Designing a minibinder against an arginine repressor

The target was an arginine repressor from Bacteroidota, a member of a family of DNA-binding proteins that regulate arginine metabolism.

Target sequence: MENKSQRLAEIKRIIQSEHVTSQDELLQKLISQGYLITQATLSRDLKLLKVAKMPDGGGSYRYVLPNAITSVHISSSSKQTMDGFLSIEFSGNIGVIKTVPAFSHTVASAIDAADVTSILGTLAGNDTVLLVTREGFTSSDVKQALLKEFPDLIDKLL

Its site was largely helical and drew on two distant stretches of the chain. The binder was a 65-residue protein that presented strands, loops and a helix to it.

Starting binder: SNYPGIVEVSEEKFLENAEADVKMGAKLLSVKEDDDLIAIKLEDKEGRFAMVFDKHKKEMFVVNL

Modelled complex:
């Protein structure tokens, strides 16, 4: 589909006028209307529109568009780059992050500010940050959360 | 999770989704994999992005790069 503006407008219309509970459902609706779109493009469009998932009272979710109040509560996942992060390796529930010397406090502060549920806390040394995984979460949960908050870490986390 | 781009998928479907982007003209930049994740980096006319698959939860998400 050559007109991104038209695609974004239709996504907004569907979300506002229909009860959509999954990204696959939304994708299929757009394909049925003749849009040439992939799951990845739709995900990027939803992020651009700052679409959120809200509980619908039945144990599932629906997509909603932000309003003034909702927009204030929706945080950007790409606000801060992670300068100084070099690597992470997990030993059980402890992630050992290596940093550029003297950057550990900057790295730990950025992680703490992201307020990631799966991360219980951090402790910074000089070139090392210890990250404690919250009970009930895995190293995979932590890596995904870090990717979502700091996408520039993609090459350093894998 | 409130992250709107999380999609439940099999590994096979995740790879099919990435192939669909390539068939629509996205450039494959890299594929990386560890015990937990598969990350596929791509570039299209809107920029660079990564498709990420969680092998344990059978979920994918997308990040802009």
């Amino acid at each position: 589909m050559e007109n991104k503006s038209q695609r974004l407008a239709e996504i907004k219309r569907i979300i506002q006028s229909e009860h959509v509970t999954s990204q696959d459902e939304l994708l299929q609706k757009l394909i049925s209307q003749g849009y040439l779109i992939t799951q990845a493009t739709l995900s990027r469009d939803l992020k651009l529109l700052k679409v959120a998932k809200m509980p619908d009272g039945g144990g599932s979710y629906r997509y909603v568009l932000p309003n003034a109040i909702t927009s204030v509560h929706i945080s950007s996942s790409s606000k801060q780059t992670m300068d100084g992060f070099l690597s992470i390796e997990f030993s059980g529930n402890i992630g050992v992050i290596k940093t550029v010397p003297a950057f550990s406090h900057t790295v730990a502060s950025a992680i703490d500010a992201a307020d990631v549920t799966s991360i219980l806390g951090t402790l910074a040394g000089n070139d090392t940050v210890l990250l404690v995984t919250r009970e009930g979460f895995t190293s995979s949960d932590v890596k995904q959360a870090l990717l979502k908050e700091f996408p520039d870490l993609i090459d350093k986390l894998l | 999770s409130n992250y709107p781009g999380i999609v439940e998928v099999s590994e096979e479907k995740f790879l099919e989704n990435a192939e669909a982007d390539v068939k629509m003209g996205a450039k494959l930049l890299s594929v990386k994999e560890d015990d937990d994740l598969i990350a596929i980096k791509l570039e299209d006319k809107e920029g660079r992005f990564a498709m990420v698959f969680d092998k344990h939860k059978k979920e994918m998400f997308v990040v802009n790069l």

All structures and binding effects described here were computed, and none was measured. Each variant was made from the incumbent, the best design up to that point, and compared with it. Mutations always refer to the binder.

The first variant, Pro4→Trp, Met24→Leu and Ala50→Tyr, was predicted to bind worse. Trp4 lay against the target's Ala52 instead of Val51, and Leu24 kept only Thr38 of the Leu36–Thr38 stretch that methionine had covered. Tyr50, on a strand, hydrogen-bonded to the target's Asp155, but the binder's Lys41 lost its salt bridge to that residue, possibly a poor exchange.

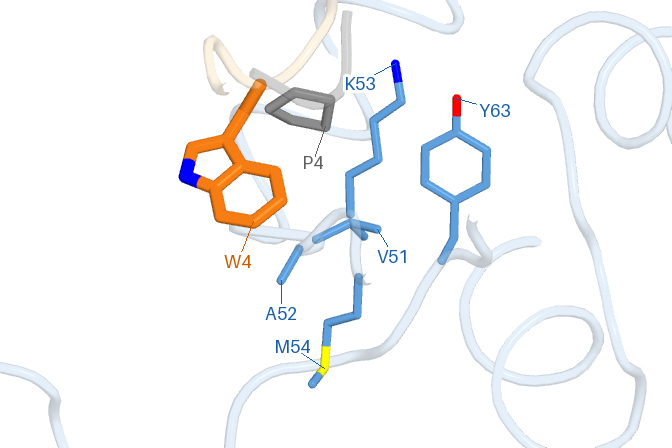
Pro4→Trp beside the target's Val51, Ala52 and Lys53, with the old side chain in gray, the new one in orange and target residues in blue. In every panel, a dashed line is a polar contact in that particular model; the description keeps to bonds found in a majority of the models.

Pro4→Met with Asn17→Ala made binding far less likely, by the model. No reliable complex emerged. Loop residue Pro4 had rested on the target's Val51, and helical Asn17 on its Gln39. Losing proline's backbone restraint or asparagine's polar side chain could have been responsible.

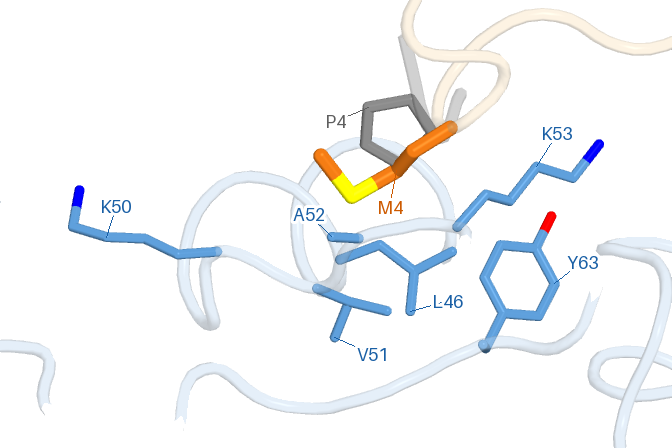
Pro4→Met near the target's Leu46, Val51 and Ala52.

Val7→His and Asp44→Gln gave a variant predicted to bind worse. His7 added a hydrogen bond to the target's Gln23, which valine had only leaned on. Gln44, however, reduced a salt bridge with the target's Arg44 to a hydrogen bond, and the binder's Glu46, in the same loop, lost its bridges to the target's Lys4 and Arg7. Weaker pairing with this basic patch may have outweighed the gain.

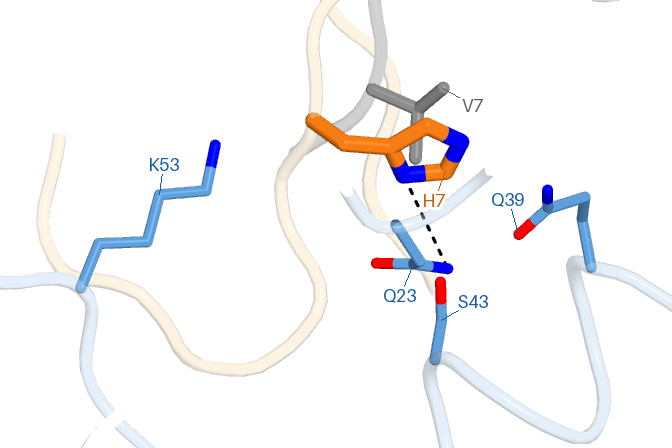
Val7→His with the target's Gln23, Gln39 and Ser43.

With Met24→Asn and Asp44→Ile, predicted binding was far worse. The model could not place the binder with confidence. Asparagine is shorter and more polar than the methionine that had covered the target's Leu36, Ile37 and Thr38, while isoleucine cannot pair with the target's Arg44. Either loss might have mattered.

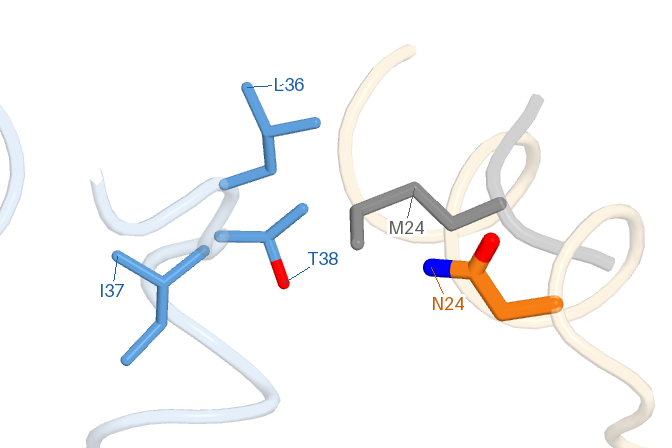
Met24→Asn facing the target's Leu36, Ile37 and Thr38.

The variant carrying Phe49→Asp and Phe61→Leu was far less likely to bind, by the model, and its placement was uncertain. Both rings had projected from strands, Phe49 onto the target's Ala40 and Arg44, and Phe61 onto its Gln144, Leu147 and Lys148. Even an acid near arginine apparently could not compensate for removing both broad nonpolar surfaces.

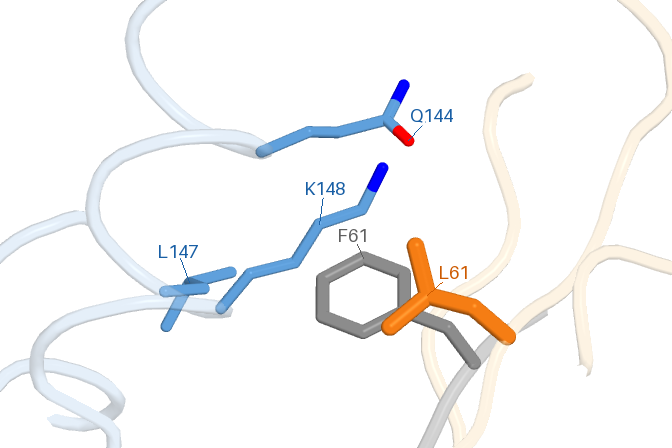
Phe61→Leu beside the target's Gln144, Leu147 and Lys148.

Pro4→Val, Met24→His and His56→Arg left predicted binding about the same. Val4 kept the target's Val51, added Ala52, Lys53 and Tyr63, and made a backbone hydrogen bond to Gln23. His24 still covered the target's Leu36 and Thr38, while Arg56 lost histidine's marginal contact with Ser140. The binder's Asp36 let go of the target's Lys143, so gains and losses may have cancelled. The incumbent stayed.

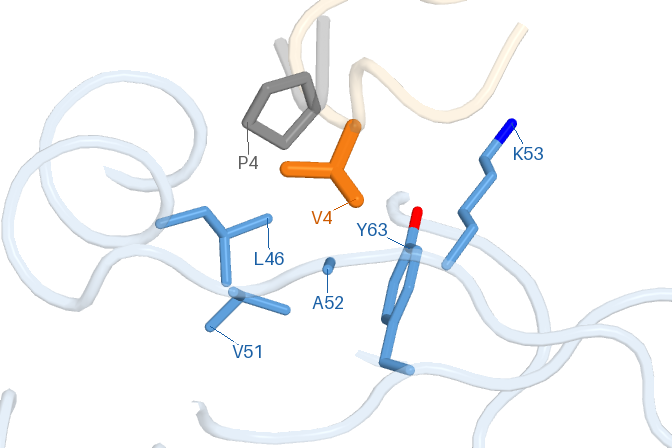
Pro4→Val among the target's Val51, Ala52, Lys53 and Tyr63.

The model predicted worse binding for Asn2→His, Asp21→Tyr and Phe61→Tyr. The binder shifted, and Tyr21 met the target's Tyr61 where aspartate had hydrogen-bonded to Thr38. The binder's own Tyr61 retained only Gln144 of phenylalanine's target partners, and His2 found no steady contact. Asp21 may have helped hold the helix in register, although it was not changed alone.

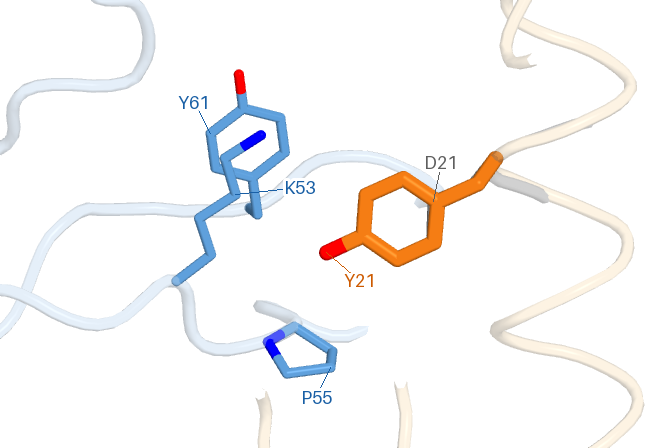
Asp21→Tyr near the target's Lys53, Pro55 and Tyr61, with the old binder laid onto the new pose.

Asp34→Gln with Val52→Ile was predicted to bind better and became the incumbent. On the first strand, Gln34 gave up aspartate's salt bridge to the target's Lys143 and settled against Leu158. The binder's Asp35 took over Lys143 as Asp36 released it, and its Lys32 gained a hydrogen bond to the backbone of the target's Leu158. Ile52, slightly larger than valine, stayed on the target's Leu147. The gain may have come from a better fit around these leucines, with the lysine still paired.

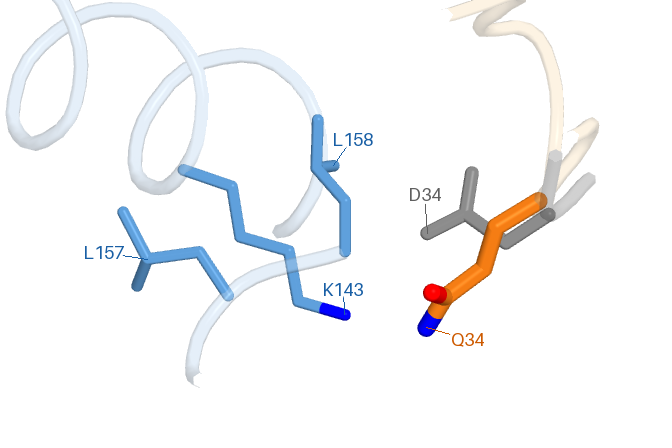
Asp34→Gln with the target's Lys143, Leu157 and Leu158.

Gln34→Ser and Glu46→Lys were about as likely to bind as the incumbent, by the model, and were not kept. Ser34 had no steady partner where glutamine had touched the target's Leu158. Lys46 replaced salt bridges to the target's Lys4 and Arg7 with nearby like charge, though it lay along Arg44. The contacts did not explain this tolerance, but neither original interaction appeared essential.

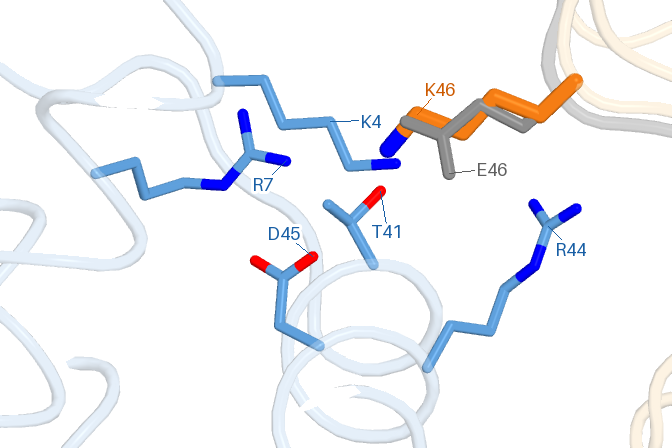
Glu46→Lys near the target's Lys4, Arg7 and Arg44.

Asn17→Asp, Val63→Ile and Asn64→Asp together were predicted to bind better, and all were carried forward. On the fourth strand, Asp64 turned a hydrogen bond with the target's Arg44 into salt bridges with Arg44 and Lys47. Ile63 offered more hydrocarbon to the target's Leu147 and Pro151, while Asp17 remained on Gln39. The binder's Tyr3 and Pro4 also reached the target's Lys47. Charge matching and fuller packing were both plausible contributors, but could not be separated.

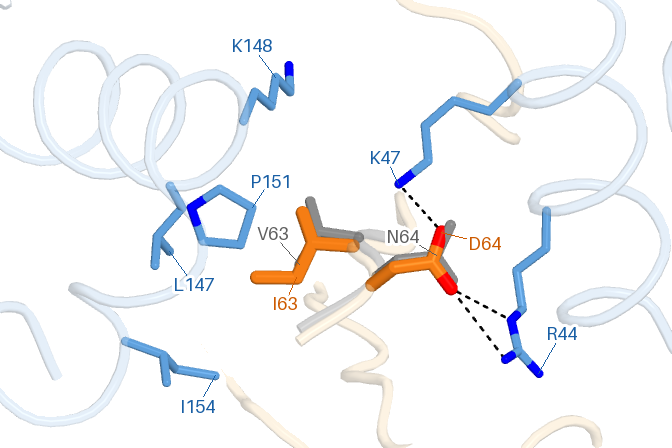
Val63→Ile and Asn64→Asp beside the target's Arg44, Lys47, Leu147 and Pro151.

For Ile6→Thr with Gln34→Asp, the prediction was worse binding. Thr6 hydrogen-bonded to the target's Lys148, which isoleucine had only grazed. Asp34 left the target's Leu158 and reclaimed Lys143 along with the binder's Asp36, while Asp35 lost it. This echoed the earlier comparison, suggesting that an acid suited position 34 poorly, though the binder's Gly5 also lost a backbone hydrogen bond to the target's Ser43.

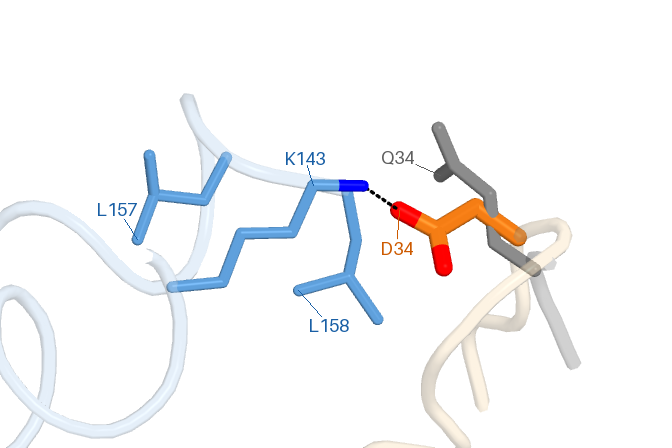
Gln34→Asp near the target's Lys143 and Leu158.

Ile6→Leu, Gln34→Met and Met51→Phe made the binder far less likely to bind, by the model. Leu6 firmed up a marginal contact with the target's Gln23, and Met34 and Phe51 kept their predecessors' partners, Leu158 and Ala40. Elsewhere the binder's Val7, Met24 and Glu46 lost packing against the target's Gln39, Thr38 and Lys4, respectively. A rigid ring at 51 may have nudged the interface apart, but the contacts hardly accounted for so large a drop.

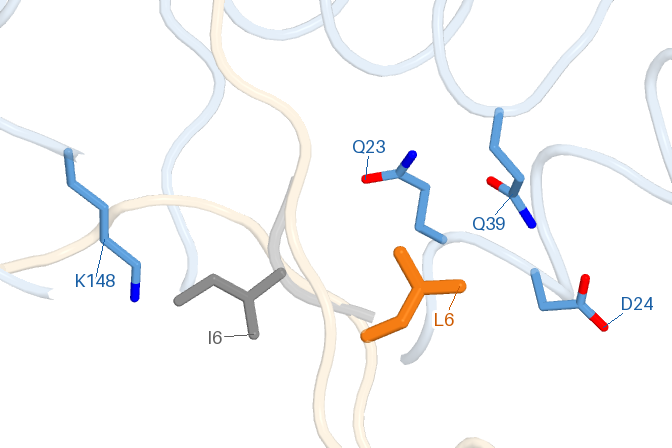
Ile6→Leu with the target's Gln23, Asp24 and Gln39.

Predicted binding was essentially unchanged by Val7→Ile, Asp36→Glu and Asp64→Ser, so the incumbent stood. Ile7 kept the target's Gln23 but not Gln39, and Glu36 lost a faint contact with Ser140. Ser64 gave up the salt bridges to the target's Arg44 and Lys47, which cautioned against crediting the earlier gain to Asp64 alone.

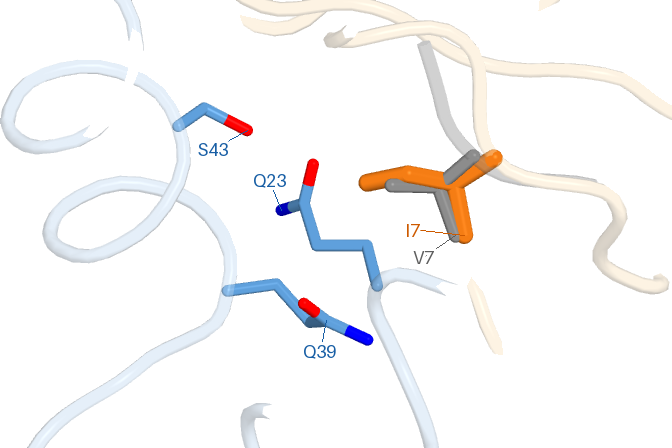
Val7→Ile beside the target's Gln23, Gln39 and Ser43.

Lys32→Asn paired with Ile63→Thr was predicted to bind worse. The shorter Asn32 lost both the packing and the hydrogen bond that lysine had made with the target's Leu158. Thr63 only brushed the target's Leu147 and Pro151, where isoleucine had sat firmly. Threonine keeps the branching that suits a strand, but its hydroxyl was probably a poor match for that nonpolar patch.

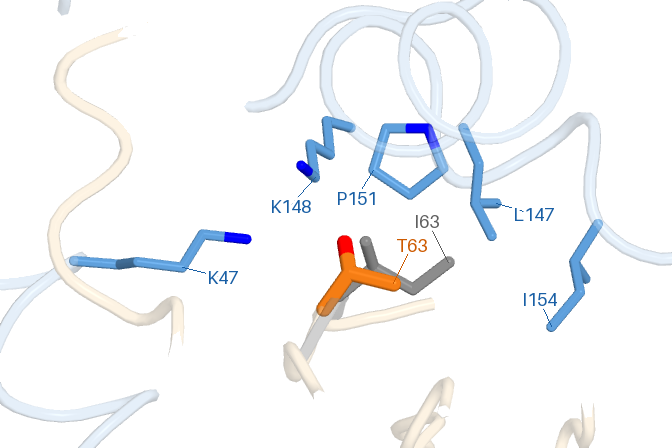
Ile63→Thr facing the target's Leu147, Pro151 and Ile154.

A variant with Gly5→Asp, Lys57→Leu and Val62→Phe was predicted to bind far worse. It yielded no dependable pose. Gly5 had hydrogen-bonded through its backbone to the target's Ser43, Lys57 had paired with Asp141, and Val62 had fitted against Ala40, Ser43 and Arg44. Added bulk at 5 or 62 could have crowded that target helix, and leucine could not replace the charge pair.

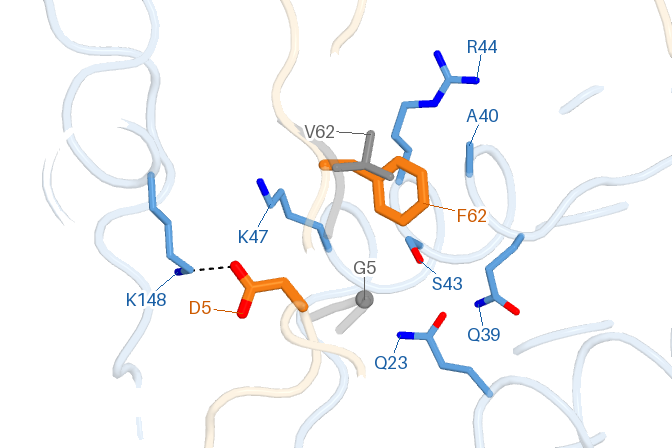
Val62→Phe and Gly5→Asp around the target's Ala40, Ser43 and Arg44.

By the model, Val7→Arg, Glu46→Lys and Phe61→Glu left the binder far less likely to bind. Its position on the target could not be settled. Val7 had touched the target's Gln23 and Gln39, Glu46 had paired with Lys4, and Phe61 had lain on Gln144 and Lys148. Since Lys46 had been tolerated earlier, suspicion fell mainly on the charges introduced at the two packing positions.

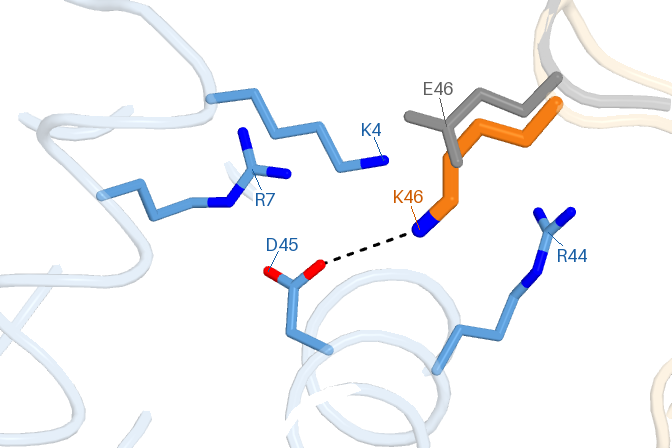
Glu46→Lys with the target's Lys4, Arg7, Arg44 and Asp45.

Leu37→Phe and Lys41→Met, both on the second strand, gave far worse predicted binding. Phe37 kept leucine's contacts with the target's Gln144 and Leu158 and added Ser140. Met41 still lay on the target's Ile154 but could not form lysine's salt bridge to Asp155. That bridge had also vanished in the first variant, so it may have mattered, although strain from the larger ring remained possible.

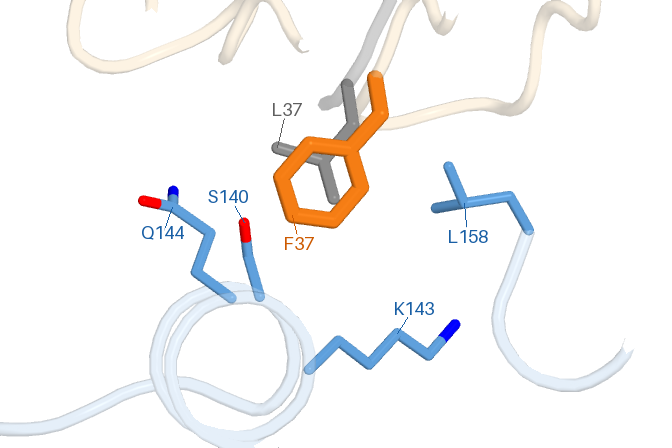
Leu37→Phe among the target's Ser140, Lys143, Gln144 and Leu158.

The best design overall carried Asn17→Asp, Asp34→Gln, Val52→Ile, Val63→Ile and Asn64→Asp. It was predicted to bind far better than the starting binder, with a confidently modelled interface.

Final binder: SNYPGIVEVSEEKFLEDAEADVKMGAKLLSVKEQDDLIAIKLEDKEGRFAMIFDKHKKEMFVIDL

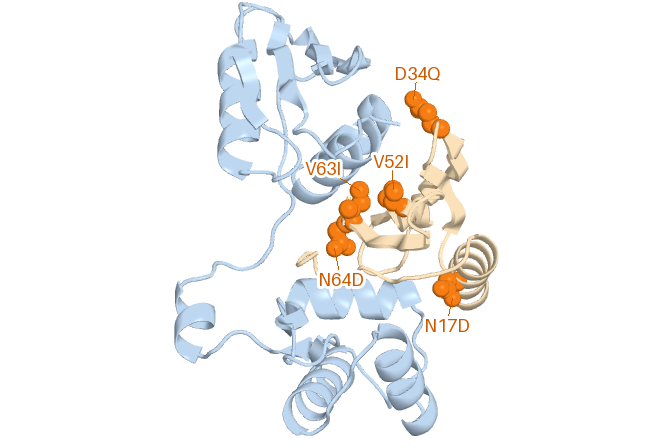
The whole final complex, with the target in pale blue, the binder in pale orange and side chains that differ from the start as orange spheres.

Because mutations always came in groups, the lessons for single positions remained inferences. The predictions favored a sheet with well-fitted nonpolar side chains: the binder's Phe49, Met51 and Val62 against the target helix bearing Ala40 and Arg44, and its Leu37, Phe61 and Ile63 against the target's Gln144, Leu147, Lys148, Pro151 and Leu158. Every variant that replaced Phe61, or put a ring at 37, 51 or 62, was predicted to bind worse.

Around that core, the predictions favored binder acids at 21 and 44, facing the target's Thr38 and Arg44, and lysines at 32, 41 and 57, facing its Leu158 backbone, Asp155 and Asp141. They also favored glycine at 5, a branched hydrocarbon at 7, methionine or histidine at 24, and neutral glutamine or serine at 34. The binder's acids at 46 and 64 seemed more negotiable. What the predictions argued against was crowding the sheet, placing polar groups at its packing positions, and giving up the charge pairs of the binder's Lys41 and Asp44.